Researcher: The surface this binder covers is a stretch of β-sheet and the neighbouring helices on quinol monooxygenase YgiN, from Micrococcales. The binder is a 65-residue minibinder.

The target sequence is MNPPLYTTCRARAACRGRPTLSAPVATVSPMTFVNAGTLGAAPGRRDELVAHLTRANAALADVGCLAYEVGVNDEEPDTVFVVEIWESAQAHRDSLALPQVQESIAAARPLLSGQFGGFRFDVVGSPLRP

The starting binder is NNSNLSDSEQKELIEQMTDSSYKVLKSKGKNVSKEELRKMFEKKFEKNGHLDFFGALEIYFEVLQ

How do they meet?

Modeller: Every structure and binding effect here is a computed prediction, with no laboratory measurement behind it. The binder's third helix lays F53, F54, L57, Y60 and F61 against the sheet and helices. Its first helix runs along the target from R93 to A106, and its loop residues H50 and D52 meet target R120.

Researcher: What happens with L5K, in the binder's opening loop, together with F54Y in its third helix?

Modeller: The modelled interface deteriorates sharply. Binder L5 rests against target R93, whereas lysine finds no lasting partner. Binder Y54 hydrogen-bonds to the backbone of target G37 but loses phenylalanine's contacts with N35 and V82, and binder F53 leaves target L53 and E84. The hydroxyl may unsettle a snug site, or lysine may be repelled by arginine; the pair doesn't separate these. The starting design remains the reference.

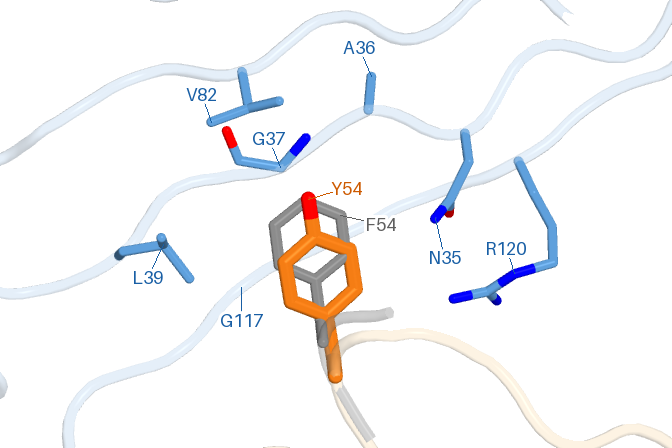
Binder swap F54Y near target N35, G37, L39 and V82, with the old side chain gray, the new one orange and target residues blue. In every panel, a dashed line is a polar contact in that particular model; some don't hold up in repeat predictions, and the text doesn't count them.

Researcher: And A56V, in the third helix?

Modeller: That comes out ahead in the prediction and becomes the reference. Alanine only grazes target I105, while valine sits against it, probably filling a small hydrophobic gap. Binder Q16 also gains contact with target A97, and the backbone of binder S21 bonds to Q102, although F53 and F54 trade away some packing.

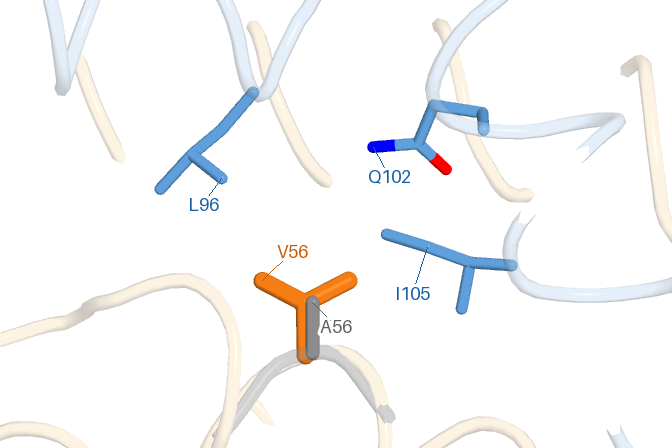
Binder swap A56V beside target L96, Q102 and I105.

Researcher: What about H50Y, in the loop before that helix?

Modeller: The prediction is essentially unchanged, so H50 stays. Both rings lie against target R120 and hydrogen-bond to it, so tyrosine seems to do the same job.

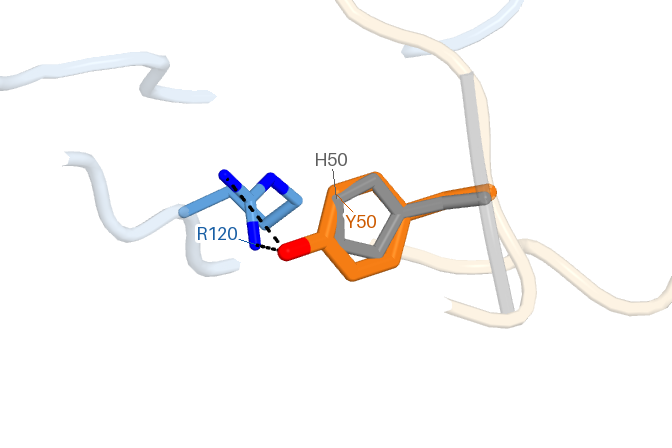
Binder swap H50Y beside target R120.

Researcher: How does F61M, further along the third helix, fare?

Modeller: It is expected to hurt, and F61 is retained. Phenylalanine spans target R109, L112, S113, G114 and F116, with a backbone hydrogen bond to R109. Methionine loses that bond and the contacts with S113 and G114. A broad, rigid ring probably covers this patch better than a flexible chain.

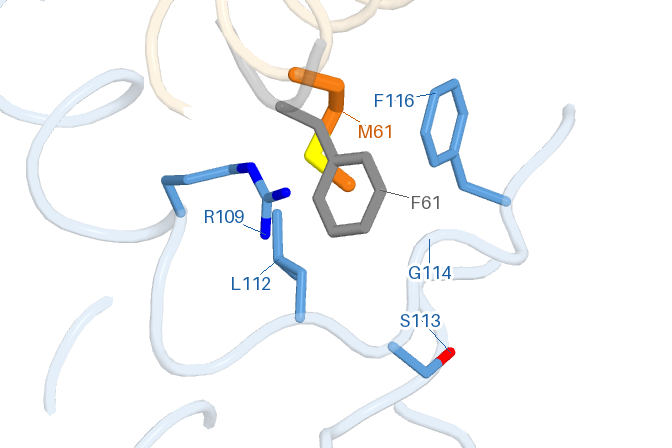
Binder swap F61M among target R109, L112, S113, G114 and F116.

Researcher: What does methionine do in the loop, as L51M?

Modeller: The variant falls behind in the prediction and is dropped. Leucine only brushes target L96, and methionine brushes L96 and H92. Elsewhere, binder V56 gains target L96 and binder Q16 loses A97. These small shifts don't clearly explain the result.

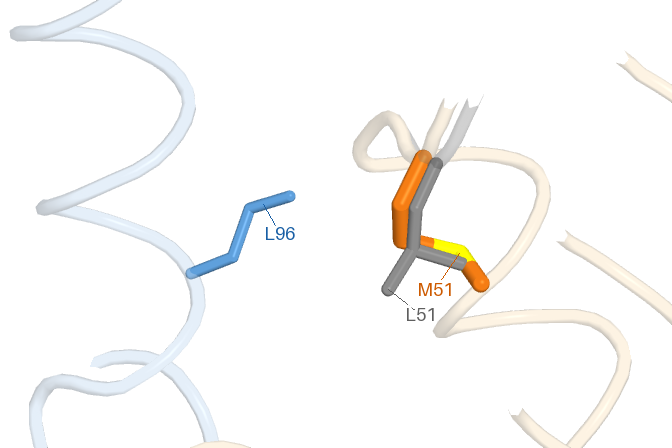
Binder swap L51M near target L96.

Researcher: Suppose the third helix takes both V56I and Y60W.

Modeller: That is expected to hurt badly, so neither is kept. Isoleucine adds target L96 to valine's contact with I105. Tryptophan still covers target Q102, I105 and A106 but lacks tyrosine's hydrogen bond to Q102. In the first helix, binder S20 loses its bond to target A97, and V24 loses Q102. The combined bulk may displace that helix, though neither swap can be blamed alone.

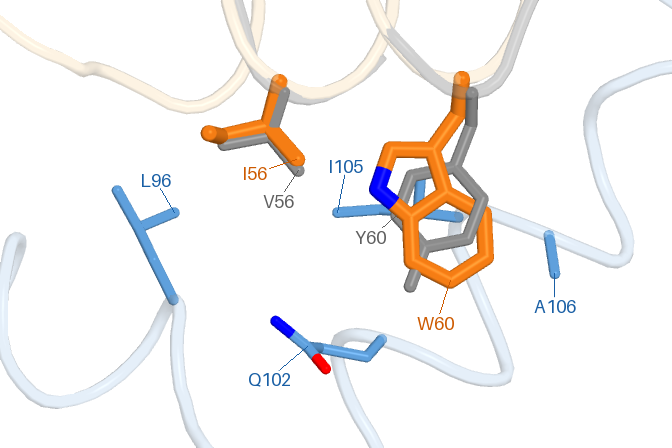
Binder swaps V56I and Y60W facing target L96, Q102, I105 and A106.

Researcher: And L5F in the opening loop, with F53I in the third helix?

Modeller: The modelled interface deteriorates, and the reference stands. Binder position 5 touches target R93 either way. At binder position 53, isoleucine keeps target I105 but exchanges E84 for L96, while binder D52 loses N35 and Q16 loses A97. The shorter side chain may not reach the sheet, but L5F could also contribute.

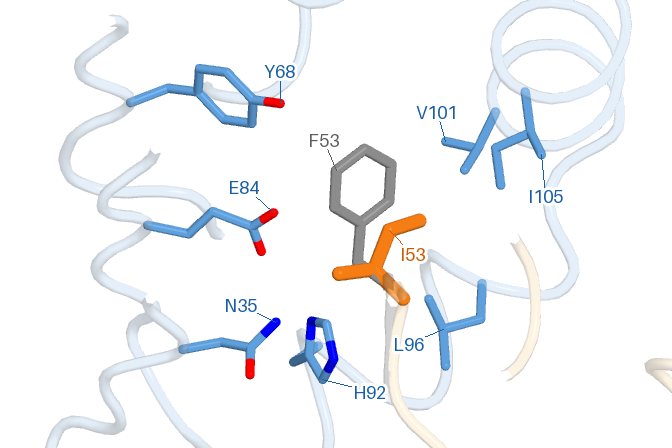
Binder swap F53I amid target E84, H92, L96 and I105.

Researcher: Does N2E, near the binder's N-terminus, make a difference?

Modeller: It comes out level in the prediction and isn't adopted. Asparagine hydrogen-bonds to target R93, whereas glutamate forms salt bridges with R93 and R120. The charges are complementary, but on an exposed loop their attraction may only repay the cost of shedding water.

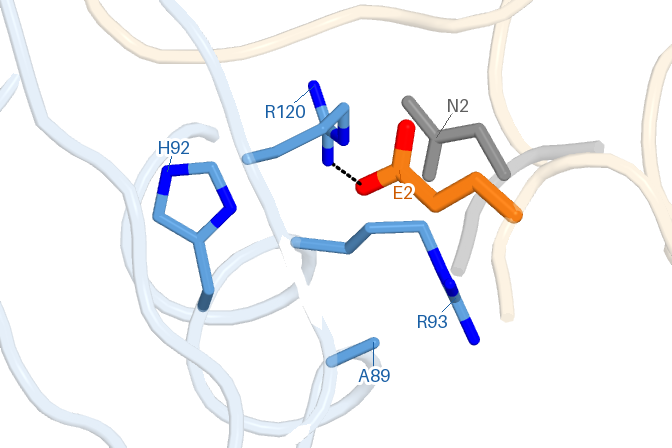
Binder swap N2E near target R93 and R120.

Researcher: What about S3W in that loop, plus L13F in the first helix?

Modeller: The modelled interface improves, and both swaps enter the reference. Binder S3 has no settled partner, while tryptophan lies against target F33. Binder F13 meets target R93, as leucine does. Binder F53 also gains L96, and F54 regains V82. The new aromatic contact is a plausible cause, but the credit belongs to the pair.

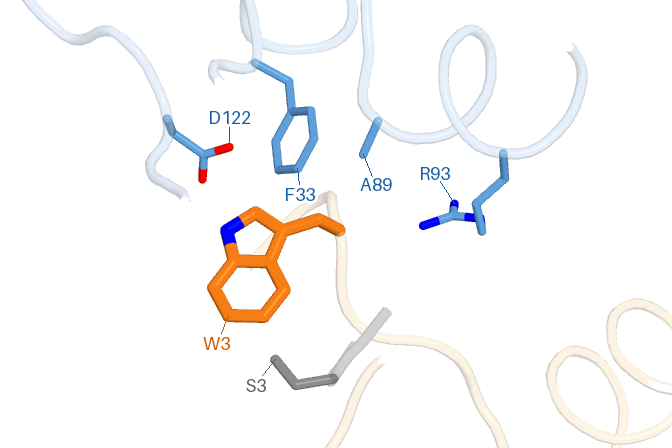
Binder swap S3W near target F33, R93 and D122, with the old binder laid onto the new pose.

Researcher: How about L64F, at the end of the third helix?

Modeller: It comes out behind in the prediction, so L64 stays. Leucine touches both target A106 and R109; phenylalanine keeps only R109. The ring seems to fit this spot less well, despite added contacts elsewhere from binder W3 and D52.

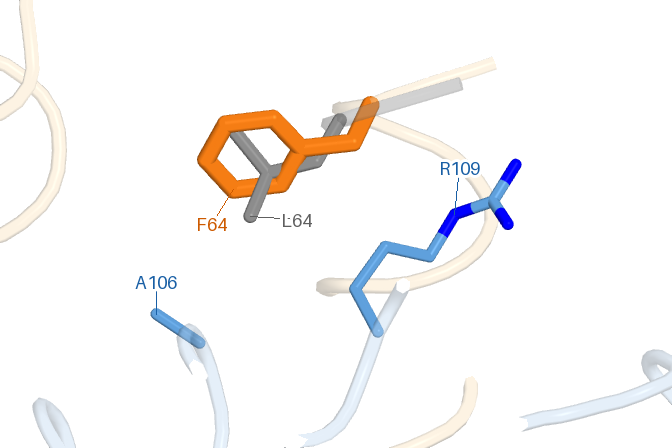
Binder swap L64F beside target A106 and R109.

Researcher: And a ring in the loop before that helix, L51F?

Modeller: This is expected to hurt, and it is set aside. Like methionine, phenylalanine only skims target H92 and L96. The binder's N-terminus gains contacts, but D52 loses target N35 and F53 loses E84. Since both replacements fare worse with so little direct contact, L51 may help shape the binder's own loop.

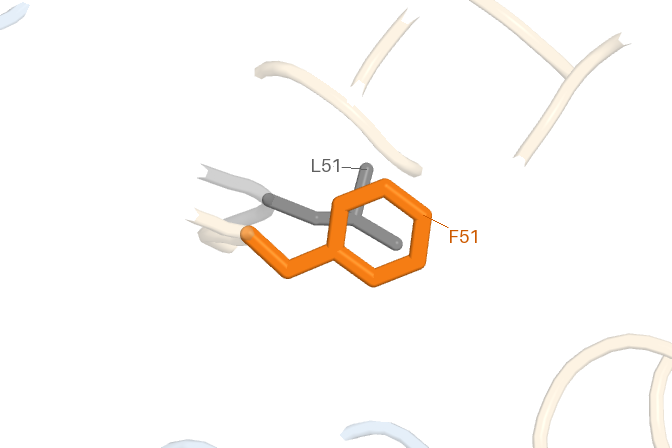
Binder swap L51F, with no target residue close enough to be drawn.

Researcher: What does a charge do in the third helix, with F53K?

Modeller: The modelled interface holds about steady, and F53 remains. Lysine keeps the contacts with target L96 and I105 and the backbone bond to H92. It gives up E84 but hydrogen-bonds to target N57 and Y68. Its hydrocarbon stem apparently stands in for part of the ring while its tip finds polar partners.

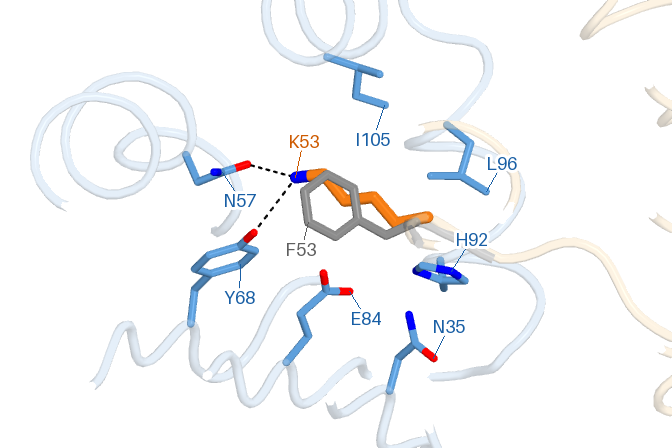
Binder swap F53K among target N57, Y68, H92, L96 and I105.

Researcher: Back at the N-terminus, what about N2S?

Modeller: The swap is expected to help and joins the reference. With W3 beside it, binder N2 bonds to the backbone of target M31. Serine instead bonds to target D122 through both backbone and side chain, and binder W3 gains R120. The smaller residue probably lets this end settle against the edge of the sheet.

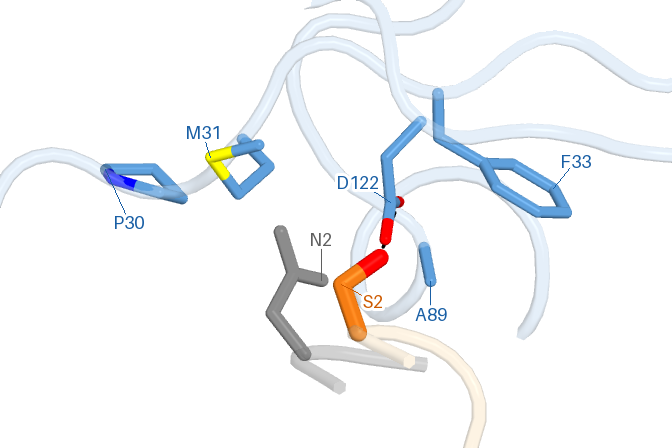
Binder swap N2S near target M31, F33 and D122.

Researcher: How does H50Y fare on this reference?

Modeller: It comes out even in the prediction, and histidine stays. Tyrosine now spreads across target F33, H92, R93 and R120 but lacks histidine's hydrogen bond to R120, and binder F53 loses its backbone bond to H92. Wider coverage seems to offset the lost bonds and no more.

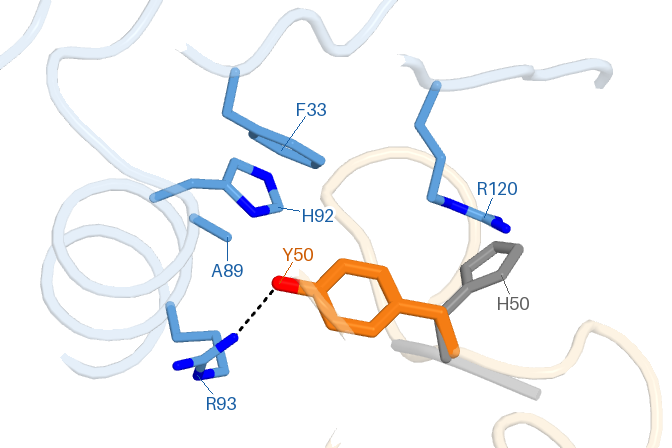
Binder swap H50Y among target F33, H92, R93 and R120.

Researcher: What if K28E reverses a charge in the first helix?

Modeller: It is expected neither to help nor to hurt, and K28 is kept. Lysine forms a salt bridge with target E103 and touches A106; glutamate loses the bridge and scarcely reaches A106. That suggests this charge pair at the rim contributes little.

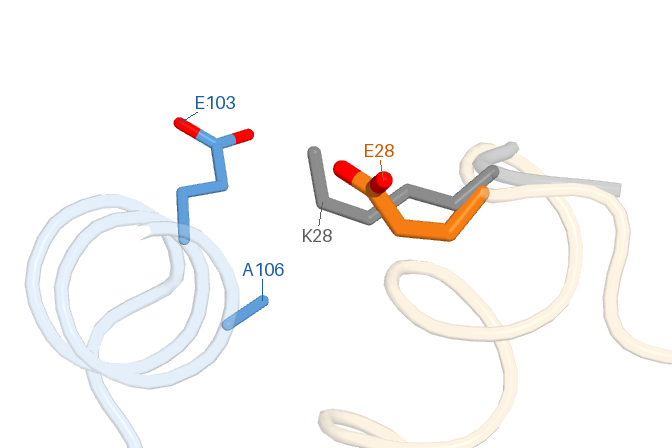
Binder swap K28E near target E103 and A106.

Researcher: And H50Y combined with Y60M in the third helix?

Modeller: The prediction hardly moves, so the reference is unchanged. Binder Y50 lies against target R120 and R93, with its hydrogen bond going to R93. Methionine keeps only I105 of binder Y60's partners, losing A106 and Q102. Binder S20 and S21 make new contacts with target Q102, which may compensate.

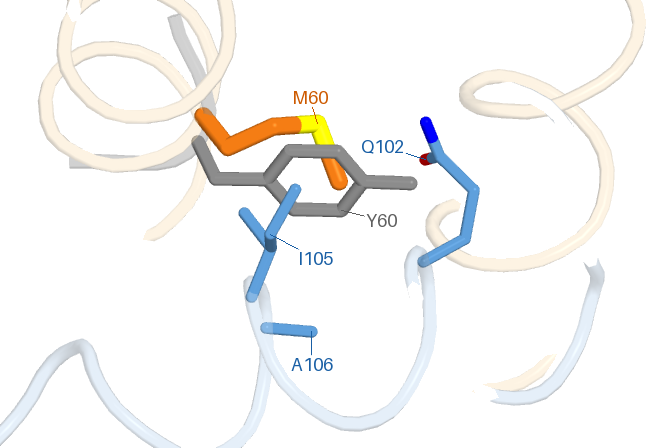
Binder swap Y60M facing target Q102, I105 and A106.

Researcher: What about H50Y with E58M, also in the third helix?

Modeller: The modelled interface is no better or worse, and neither swap is carried forward. Tyrosine again trades the R120 hydrogen bond for broader coverage. At binder position 58, glutamate and methionine both touch target F116, so the greasier side chain finds no new partner.

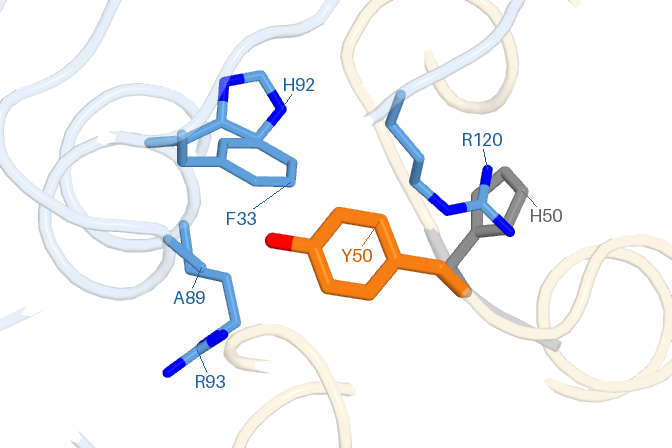
Binder swap H50Y beside target F33, H92, R93 and R120.

Researcher: And Q16K in the first helix, alongside Y60M?

Modeller: The pair ties with the reference in the prediction and isn't taken up. Lysine keeps glutamine's contact with target A97 and adds a salt bridge to D94. Methionine again holds only I105, with binder S20 and S21 meeting Q102. The new bridge brings no evident net gain in this pairing.

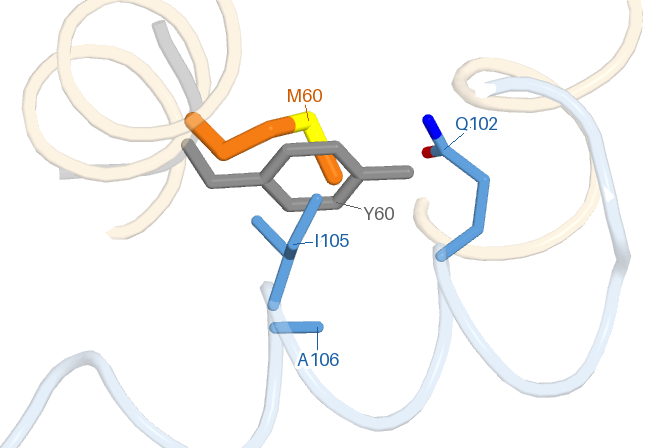
Binder swap Y60M near target Q102, I105 and A106.

Researcher: What happens with S21D in the first helix and F54E in the third?

Modeller: The variant comes out far behind in the prediction and is discarded. It has no reliable placement on the target, so its contacts can't be read. In the reference, binder S21 bonds through its backbone to target Q102, and F54 nestles against A36, G37, L39 and V82. Burying a carboxylate in that nonpolar site is probably costly, though S21D may share the blame.

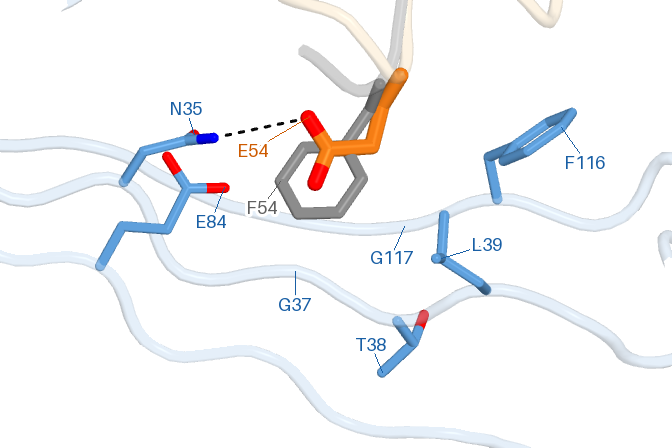
Binder swap F54E near target N35, G37, L39 and E84, in an uncertain pose.

Researcher: Which design is best overall?

Modeller: The one carrying A56V, S3W, L13F and N2S. It comes out far ahead of the start in the prediction, with a confidently modelled interface.

Its sequence is NSWNLSDSEQKEFIEQMTDSSYKVLKSKGKNVSKEELRKMFEKKFEKNGHLDFFGVLEIYFEVLQ

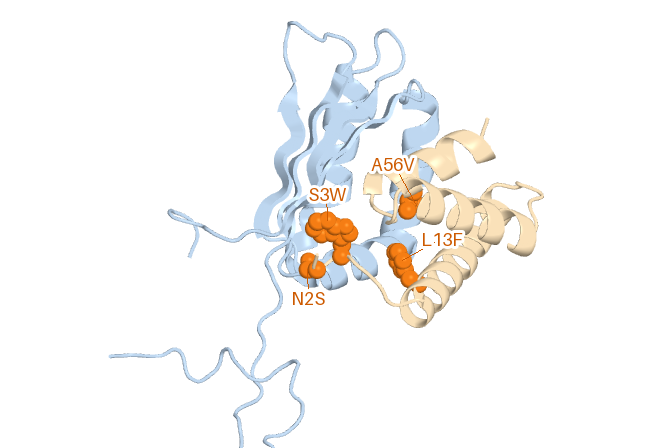
The whole final complex, with the target pale blue, the binder pale orange and the side chains that differ from the start as orange spheres.

Researcher: So what does this target want from a binder?

Modeller: The predictions favor a closely fitted, largely hydrophobic third helix: binder F54 over target G37 and L39, L57 against L39, I105 and F116, and valine at 56 against I105. They prefer the ring of binder F61 to methionine across target R109 to F116, and leucine at binder positions 51 and 64. At the N-terminus they favor serine at 2 bonding to target D122, and W3 against target F33, introduced together with F13.

There is latitude elsewhere. Binder position 50 accepts histidine or tyrosine by target R120, 53 accepts phenylalanine or lysine, and 60 accepts methionine in the pairs tried. Adding or removing salt bridges at the rim changes little.

The predictions argue against enlarging binder positions 56 and 60 together, and against polar groups at 54, although those appear only in paired swaps. They favor filling small gaps while leaving the neighbouring side chains seated.